The surface that the binder covered on the DUF6966 domain-containing protein from Tessaracoccus centered on a loop-rich stretch, where valine, histidine and leucine side chains lay among exposed backbone groups. Beside it ran a helix rich in charged residues. The binder, a 78-residue miniprotein, met this surface mainly with its fourth helix and one loop.

Target sequence: MTNDQDVQARTASFLAHAREVEAILQEAGEVKWLQWISRAIADVEASRVAGFELVLAGFRGGMGSFNDFVIHPLNGHTVTRDAVEQVNDRLRREASAAVADARFVTRALGR

Starting binder: EDEIKKILKAMSKEELIEMYKFLKIVAPSPGDVSLEEIKKLLDTGDPENTETVEQLLYLRAKNLYERIKRERKKKKKQ

In silico complex, binder last:
Amino acid sequence: MTNDQDVQARTASFLAHAREVEAILQEAGEVKWLQWISRAIADVEASRVAGFELVLAGFRGGMGSFNDFVIHPLNGHTVTRDAVEQVNDRLRREASAAVADARFVTRALGR
Amino acid sequence: EDEIKKILKAMSKEELIEMYKFLKIVAPSPGDVSLEEIKKLLDTGDPENTETVEQLLYLRAKNLYERIKRERKKKKKQ
């Protein structure tokens, strides 16, 4: 009972943070990571735990992961130089919150 | 203030180029600007181009530092 309420709350929290990540990436014109987060959102909205696991996989280990990604005009993104630091800080904050929610839910479901 | 920003501000053009080469090896990200375009920007001598390159390097270095820090915490928990 309490565990189910916590999972429902953290799932809602996950979606709120993931949708913010999606909005940031869409506004910046990022294609690859936008597809990733949009797929994760769709999976979770359809009650598929794979969406949480997809987000966690983007942060797991190594070179080429979301950990190394930055939004920047030199990388072809639609962002002013003055806004770059704020946009990336917001991206990291929202993504980290989504990861924390995803970890909570996957652990609660035995995954 | 942030030590990474201080270090980058003190770097020569050649040092900035070498740092970007290093980052492309250890933290590659799809869609990253080419090393040749970075060289072109720095070769203009325009301080705004240098600041733009420094900003990119700062963000990439910060992300790498945070990744390494997380990996060190995982080892401590073993």

All structures and outcomes described here were computed, and none was measured in an experiment. Each variant was made from the best design so far and compared with it, and every swap was in the binder.

The first variant was Asp32→Gly/Gln55→Thr/Leu59→Gln. Asp32 had grazed the target's Asn75, Gln55 had touched its His72, Arg81 and Val84, and Leu59 had rested on its Val70, Val84 and Asn88. The swaps yielded a binder predicted to grip far less firmly. Thr55 kept a hydrogen bond to His72 but lost Val84. Gln59 retained leucine's neighbors, though a polar amide between valines was probably a poor match.

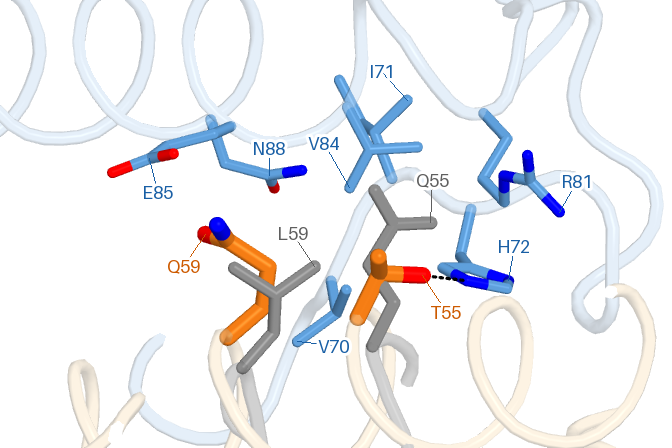
Leu59→Gln and Gln55→Thr near the target's Val70, His72 and Val84, with old side chains gray, new ones orange and target residues blue. The close-ups each come from a single predicted structure, whose polar contacts are dashed; the discussion ignores those that don't recur across predictions.

Asp32→Asn/Thr52→Asn/Arg60→Lys altered the same loop position and two helix residues. Thr52 had touched the target's Leu74 and Arg81, while Arg60 had lain on its Val70 and hydrogen-bonded to its Asp68 backbone. The model indicated essentially unaltered binding, and the starting design stayed. Lys60 reproduced arginine's contacts, and Asn52 still reached both partners while adding a backbone hydrogen bond with His72, which suggested conservative replacements.

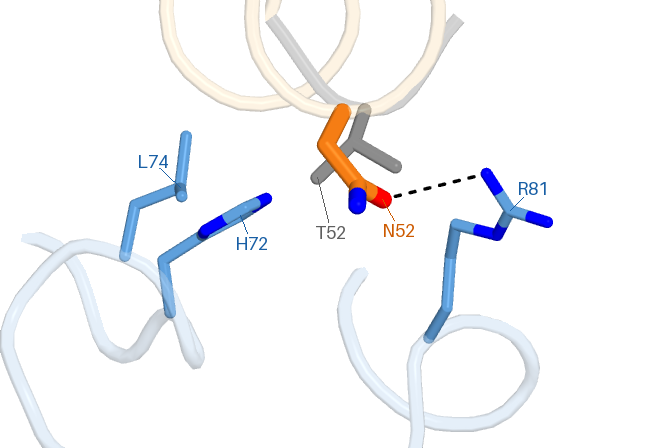
Thr52→Asn beside the target's His72, Leu74 and Arg81.

Gly31→Tyr/Thr52→Asp/Arg60→His revisited those helix positions, along with a glycine that brushed the target's Asn75. As a result, predicted affinity was lost. Asp52 formed a salt bridge with the target's Arg81, but the binder's Glu48 and Glu51 lost their bonds to that residue, and Tyr31 made only glancing contact. His60 no longer bonded to the Asp68 backbone, perhaps for lack of reach.

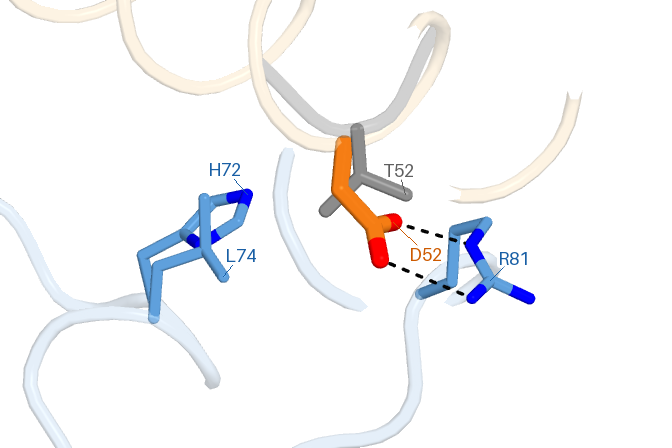
Thr52→Asp with the target's His72, Leu74 and Arg81.

In Ile25→Lys/Leu56→Phe/Asn63→Gln, the isoleucine had skimmed the target's Met63, the leucine had lain against its His72 and Leu74, and the asparagine had bonded to the backbone of its Asn67 and Phe69. The resulting binder was predicted to be tighter and became the best design so far. Phe56 extended its contacts to Val70, Gln63 additionally reached the target's Arg92, and Lys25 had no steady partner. Fuller coverage by the ring or the longer amide could have explained the gain.

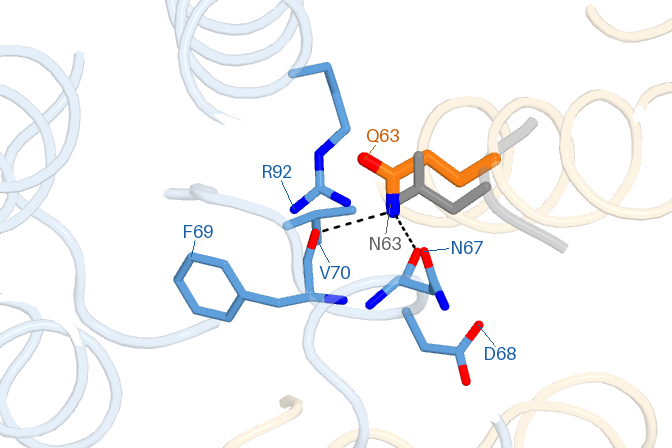
Asn63→Gln among the target's Asn67, Phe69 and Arg92.

Lys5→Leu/Phe56→Arg/Leu59→Lys replaced a lysine paired with the target's Glu85 and both hydrophobic residues flanking its Val70. According to the model, this likely diminished binding severely. No reliable bound arrangement emerged, so new contacts could not be assigned. Placing positive charges against a largely nonpolar patch was a plausible cause.

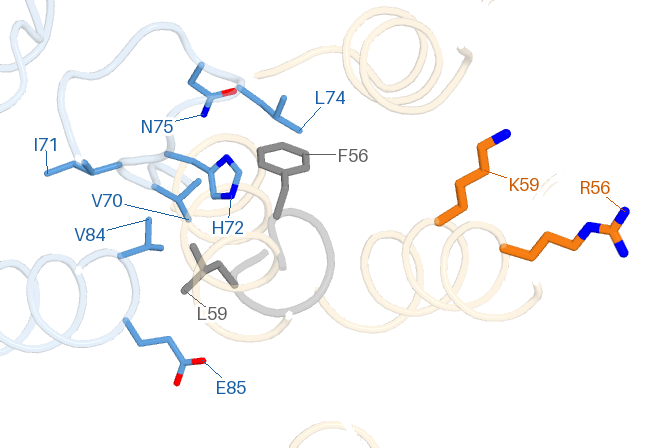
Leu59→Lys and Phe56→Arg, laid onto the earlier design's pose, near the target's Val70, His72 and Leu74.

Ala27→Phe/Thr52→Ser/Phe56→Tyr changed an alanine resting on the target's Asp68, the threonine against its Leu74 and Arg81, and the ring spanning its Val70, His72 and Leu74. The predicted grip was much less firm. Phe27 still touched Asp68, but Ser52 kept only a backbone bond with His72, and Tyr56 lost Val70. Thinner nonpolar packing may have been responsible.

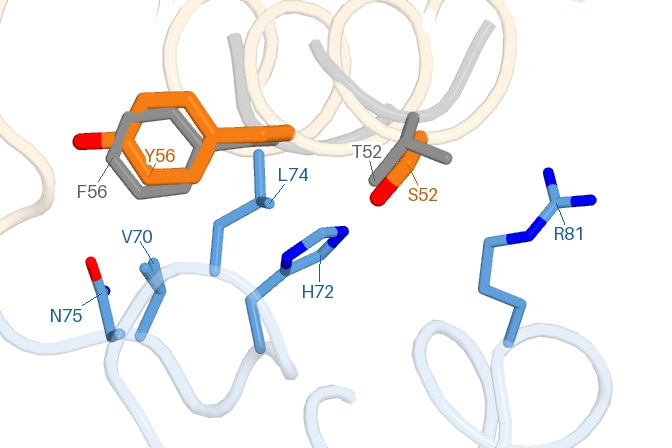
Phe56→Tyr and Thr52→Ser facing the target's Val70, His72, Leu74 and Arg81.

Val53→Phe/Phe56→Val/Arg70→Glu combined another swap of that ring with swaps of residues that only brushed the target's Leu74 and Asn67, respectively. Modelled binding was greatly impaired. Val56 retained His72 and Leu74 but seemed too short to reach the target's Val70. Phe53 added no real contact, and Glu70 found no steady partner.

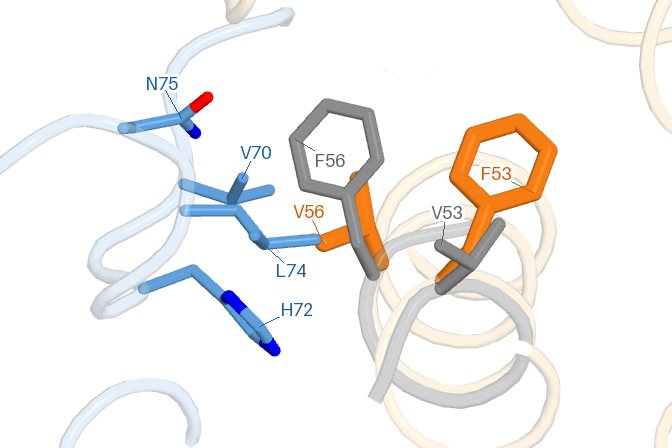
Phe56→Val and Val53→Phe near the target's Val70, His72 and Leu74.

Val53→Glu/Leu59→Ala/Arg67→Phe involved the same peripheral valine, the leucine between the target's Val70 and Val84, and an arginine that touched its Asn67 and paired with its Asp68. Predicted affinity fell sharply, and the model could not place the binder with confidence. Removing a hydrophobic contact and a salt bridge together may have left too little to hold it.

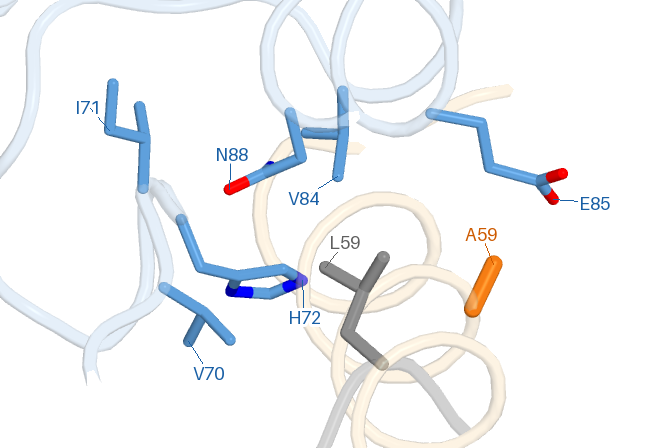
Leu59→Ala, laid onto the earlier design's pose, beside the target's Val70, Val84 and Asn88.

Thr52→Asp/Arg60→Lys/Gln63→Asn acted on residues touching the target's Leu74 and Arg81, its Asp68 and Val70, and its Asn67, Phe69 and Arg92, respectively. This binder was computed to be tighter, and all three swaps were carried forward. Asp52 paired with Arg81 and gained a backbone bond with His72, Lys60 preserved arginine's contacts, and Asn63 kept only the Phe69 backbone bond. The Arg92 contact thus seemed dispensable. The new salt bridge may have helped, although Asp52 had also appeared in a variant that fared worse.

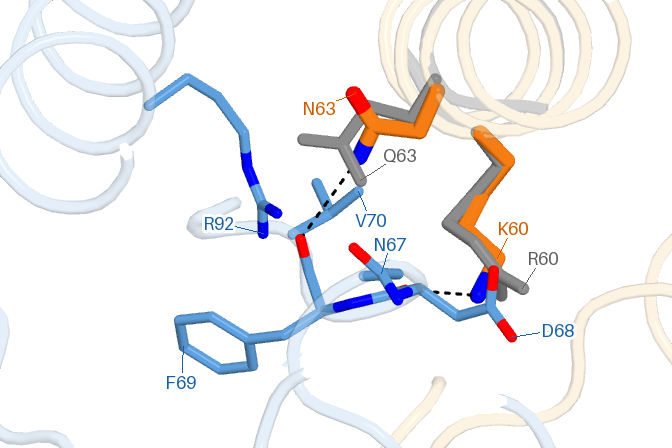
Gln63→Asn and Arg60→Lys along the target's Asn67, Asp68, Phe69 and Val70.

Pro30→Ser/Asp32→Gly/Lys62→Arg replaced a proline grazing the target's Lys32 and Gly64, an aspartate now hydrogen-bonded to its Asn75, and a lysine paired with its Asp89. The model suggested that binding was diminished. Arg62 kept the salt bridge, but Gly32 and the neighboring binder residue Val33 both lost their bonds to Asn75. A more flexible binder loop was a likely explanation.

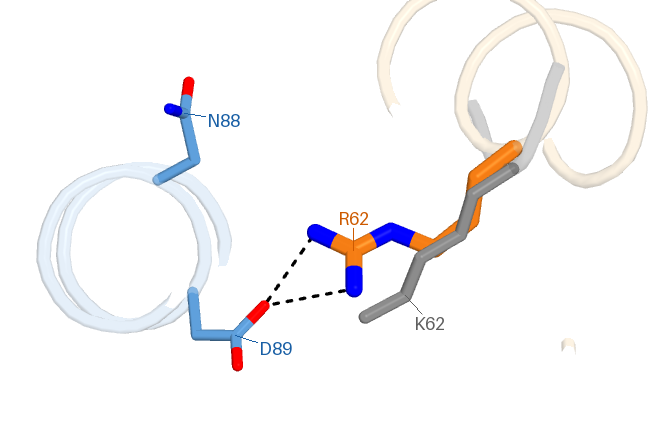
Lys62→Arg beside the target's Asn88 and Asp89.

Glu1→Ser/Glu54→Gln/Gln55→Ser changed two glutamates without steady target contacts and the glutamine touching the target's His72, Arg81 and Val84. It yielded a binder predicted to grip more firmly, which became the best design so far. Ser55 kept just the His72 hydrogen bond, while the binder's Phe56, Tyr58 and Asn63 gained bonds with the target's His72, Glu85 and Asn67, respectively. Phe56 lost Leu74, and Leu59 lost Val84. The small serine may have let the helix settle differently, though the removal of negative charge could also have mattered.

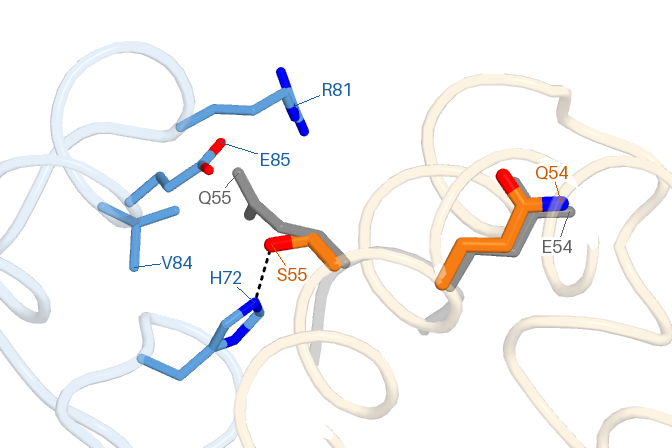
Gln55→Ser and Glu54→Gln near the target's His72, Arg81, Val84 and Glu85.

Gly31→Pro/Leu59→Ala/Arg70→Lys altered the glycine near the target's Asn75, the leucine on its Val70 and Asn88, and an arginine then bonded to its Asn67. The model indicated impaired binding. Pro31 gained contacts with the target's Phe69 and Asn75, and Lys70 bonded to its Ser96, but Ala59 hardly reached Val70 and Phe56 lost it. The new loop contacts apparently could not offset uncovering that valine.

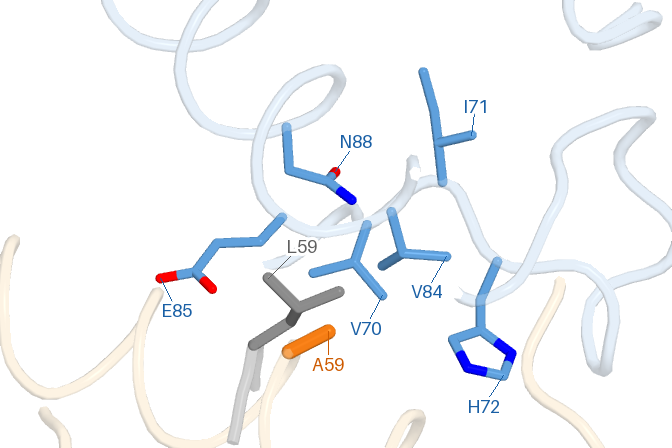
Leu59→Ala opposite the target's Val70, Val84 and Asn88.

Val33→Ala/Phe56→Tyr/Arg70→Lys changed a valine touching the target's Leu74 and Asn75, the ring now on its Val70, His72 and Asn75, and the same arginine. Much of the predicted affinity was lost. Ala33 and Tyr56 kept the earlier contacts, and Tyr56 added Leu74, while Lys70 had no steady partner and the binder's Asp32 lost its Asn75 bond. These changes hardly explained so large a drop, though burying the tyrosine hydroxyl may have been costly.

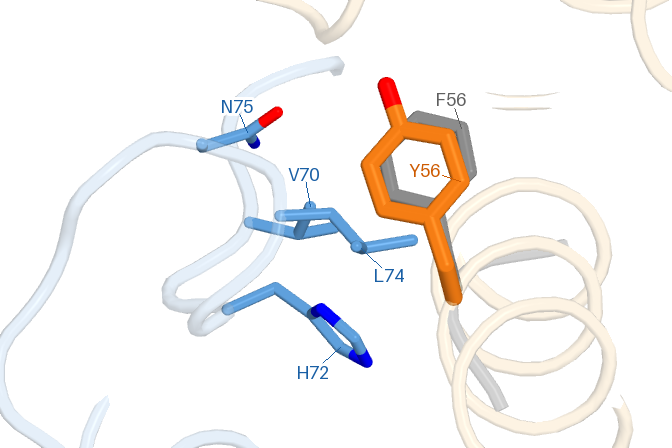
Phe56→Tyr against the target's Val70, His72, Leu74 and Asn75.

In Asp52→Leu/Val53→Met/Lys62→Arg, the aspartate had contacted the target's His72, Leu74 and Arg81, the valine had skimmed its Leu74, and the lysine had paired with its Asp89. The binder was predicted to be about as tight, and the swaps were not kept. Leu52 lay against all three of aspartate's partners, Met53 stayed marginal, and Arg62 paired with the target's Glu85 as well as Asp89. Added packing and ion pairing may have balanced the lost Arg81 salt bridge.

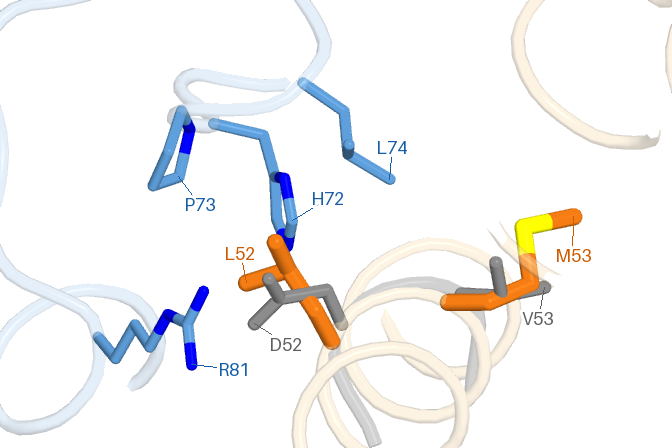
Asp52→Leu and Val53→Met near the target's His72, Leu74 and Arg81.

Glu48→Arg/Ser55→Phe/Tyr58→Phe replaced a glutamate paired with the target's Arg81 and hydroxyl-bearing residues bonded to its His72 and Glu85. By the model's account, this likely weakened binding. Arg48 brought like charge close to Arg81, Phe55 lay on Val84 and Glu85 without bonding to His72, and Phe58 scarcely touched Glu85. Repulsion and lost hydrogen bonds probably both contributed.

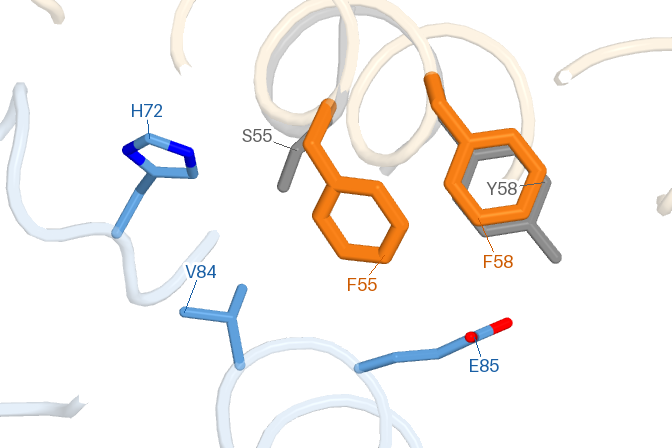
Ser55→Phe and Tyr58→Phe beside the target's His72, Val84 and Glu85.

Asp32→Asn/Val33→Ala/Glu48→Lys changed the loop residues holding the target's Asn75 and Leu74, together with the glutamate paired with its Arg81. The binder was predicted to grip less firmly. Asn32 and Ala33 made only slight contact, the binder's Leu41 lost Leu74, and Lys48 lay against Arg81 with no salt bridge. A loosened loop and the reversed charge were both plausible causes.

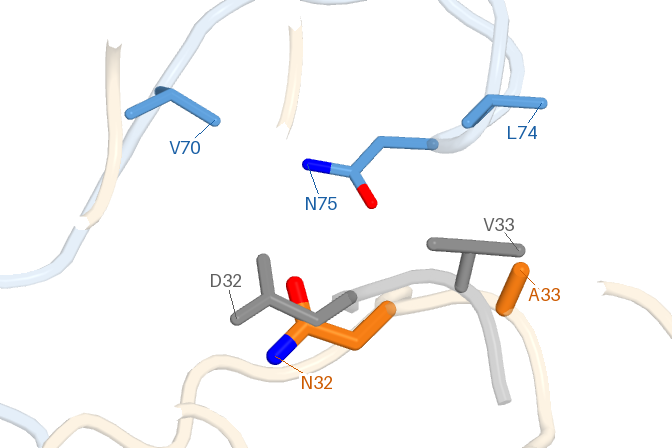
Val33→Ala and Asp32→Asn near the target's Val70, Leu74 and Asn75.

The best design overall was therefore the one produced by Glu1→Ser/Glu54→Gln/Gln55→Ser, which also inherited Ile25→Lys, Thr52→Asp, Leu56→Phe and Arg60→Lys. It was predicted to bind far better than the starting design, with a confidently modelled interface.

Final binder: SDEIKKILKAMSKEELIEMYKFLKKVAPSPGDVSLEEIKKLLDTGDPENTEDVQSFLYLKAKNLYERIKRERKKKKKQ

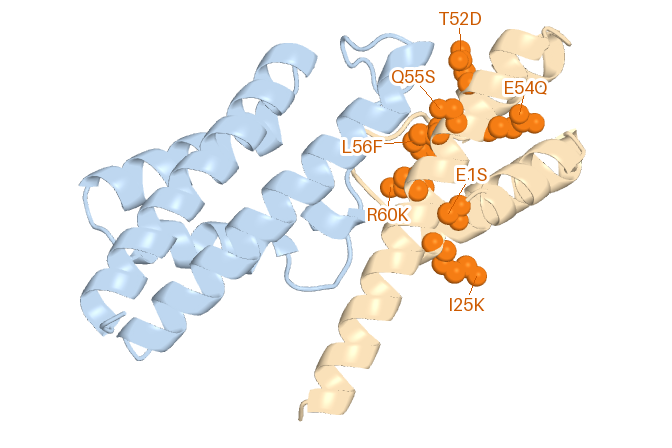
The whole final complex, with the target pale blue, the binder pale orange and side chains that differ from the start as orange spheres.

Since swaps always came in groups, no single residue's contribution was isolated. The predictions nevertheless favored a hydrophobic center, with the binder's Phe56 and Leu59 covering the target's Val70 and the ring extending to His72. Every variant that then made either position smaller, polar or charged fared worse, including those with tyrosine at 56.

Around that center, they favored a small serine at binder position 55 for the target's His72, and Lys60 and Asn63 for the target backbone from Asn67 to Phe69. In the binder's loop, Asp32 and Val33 were preferred for holding the target's Asn75 and Leu74. The rim called for complementary partners: Glu48 and Asp52 for the target's Arg81, Lys5 and Tyr58 for its Glu85, lysine or arginine at 62 for its Asp89, and Arg67 and Arg70 for its Asp68 and Asn67. Leucine appeared tolerable at 52, whereas positive charge at 48, small or flexible replacements in the loop, and the loss of the hydroxyls at 55 and 58 were things to avoid.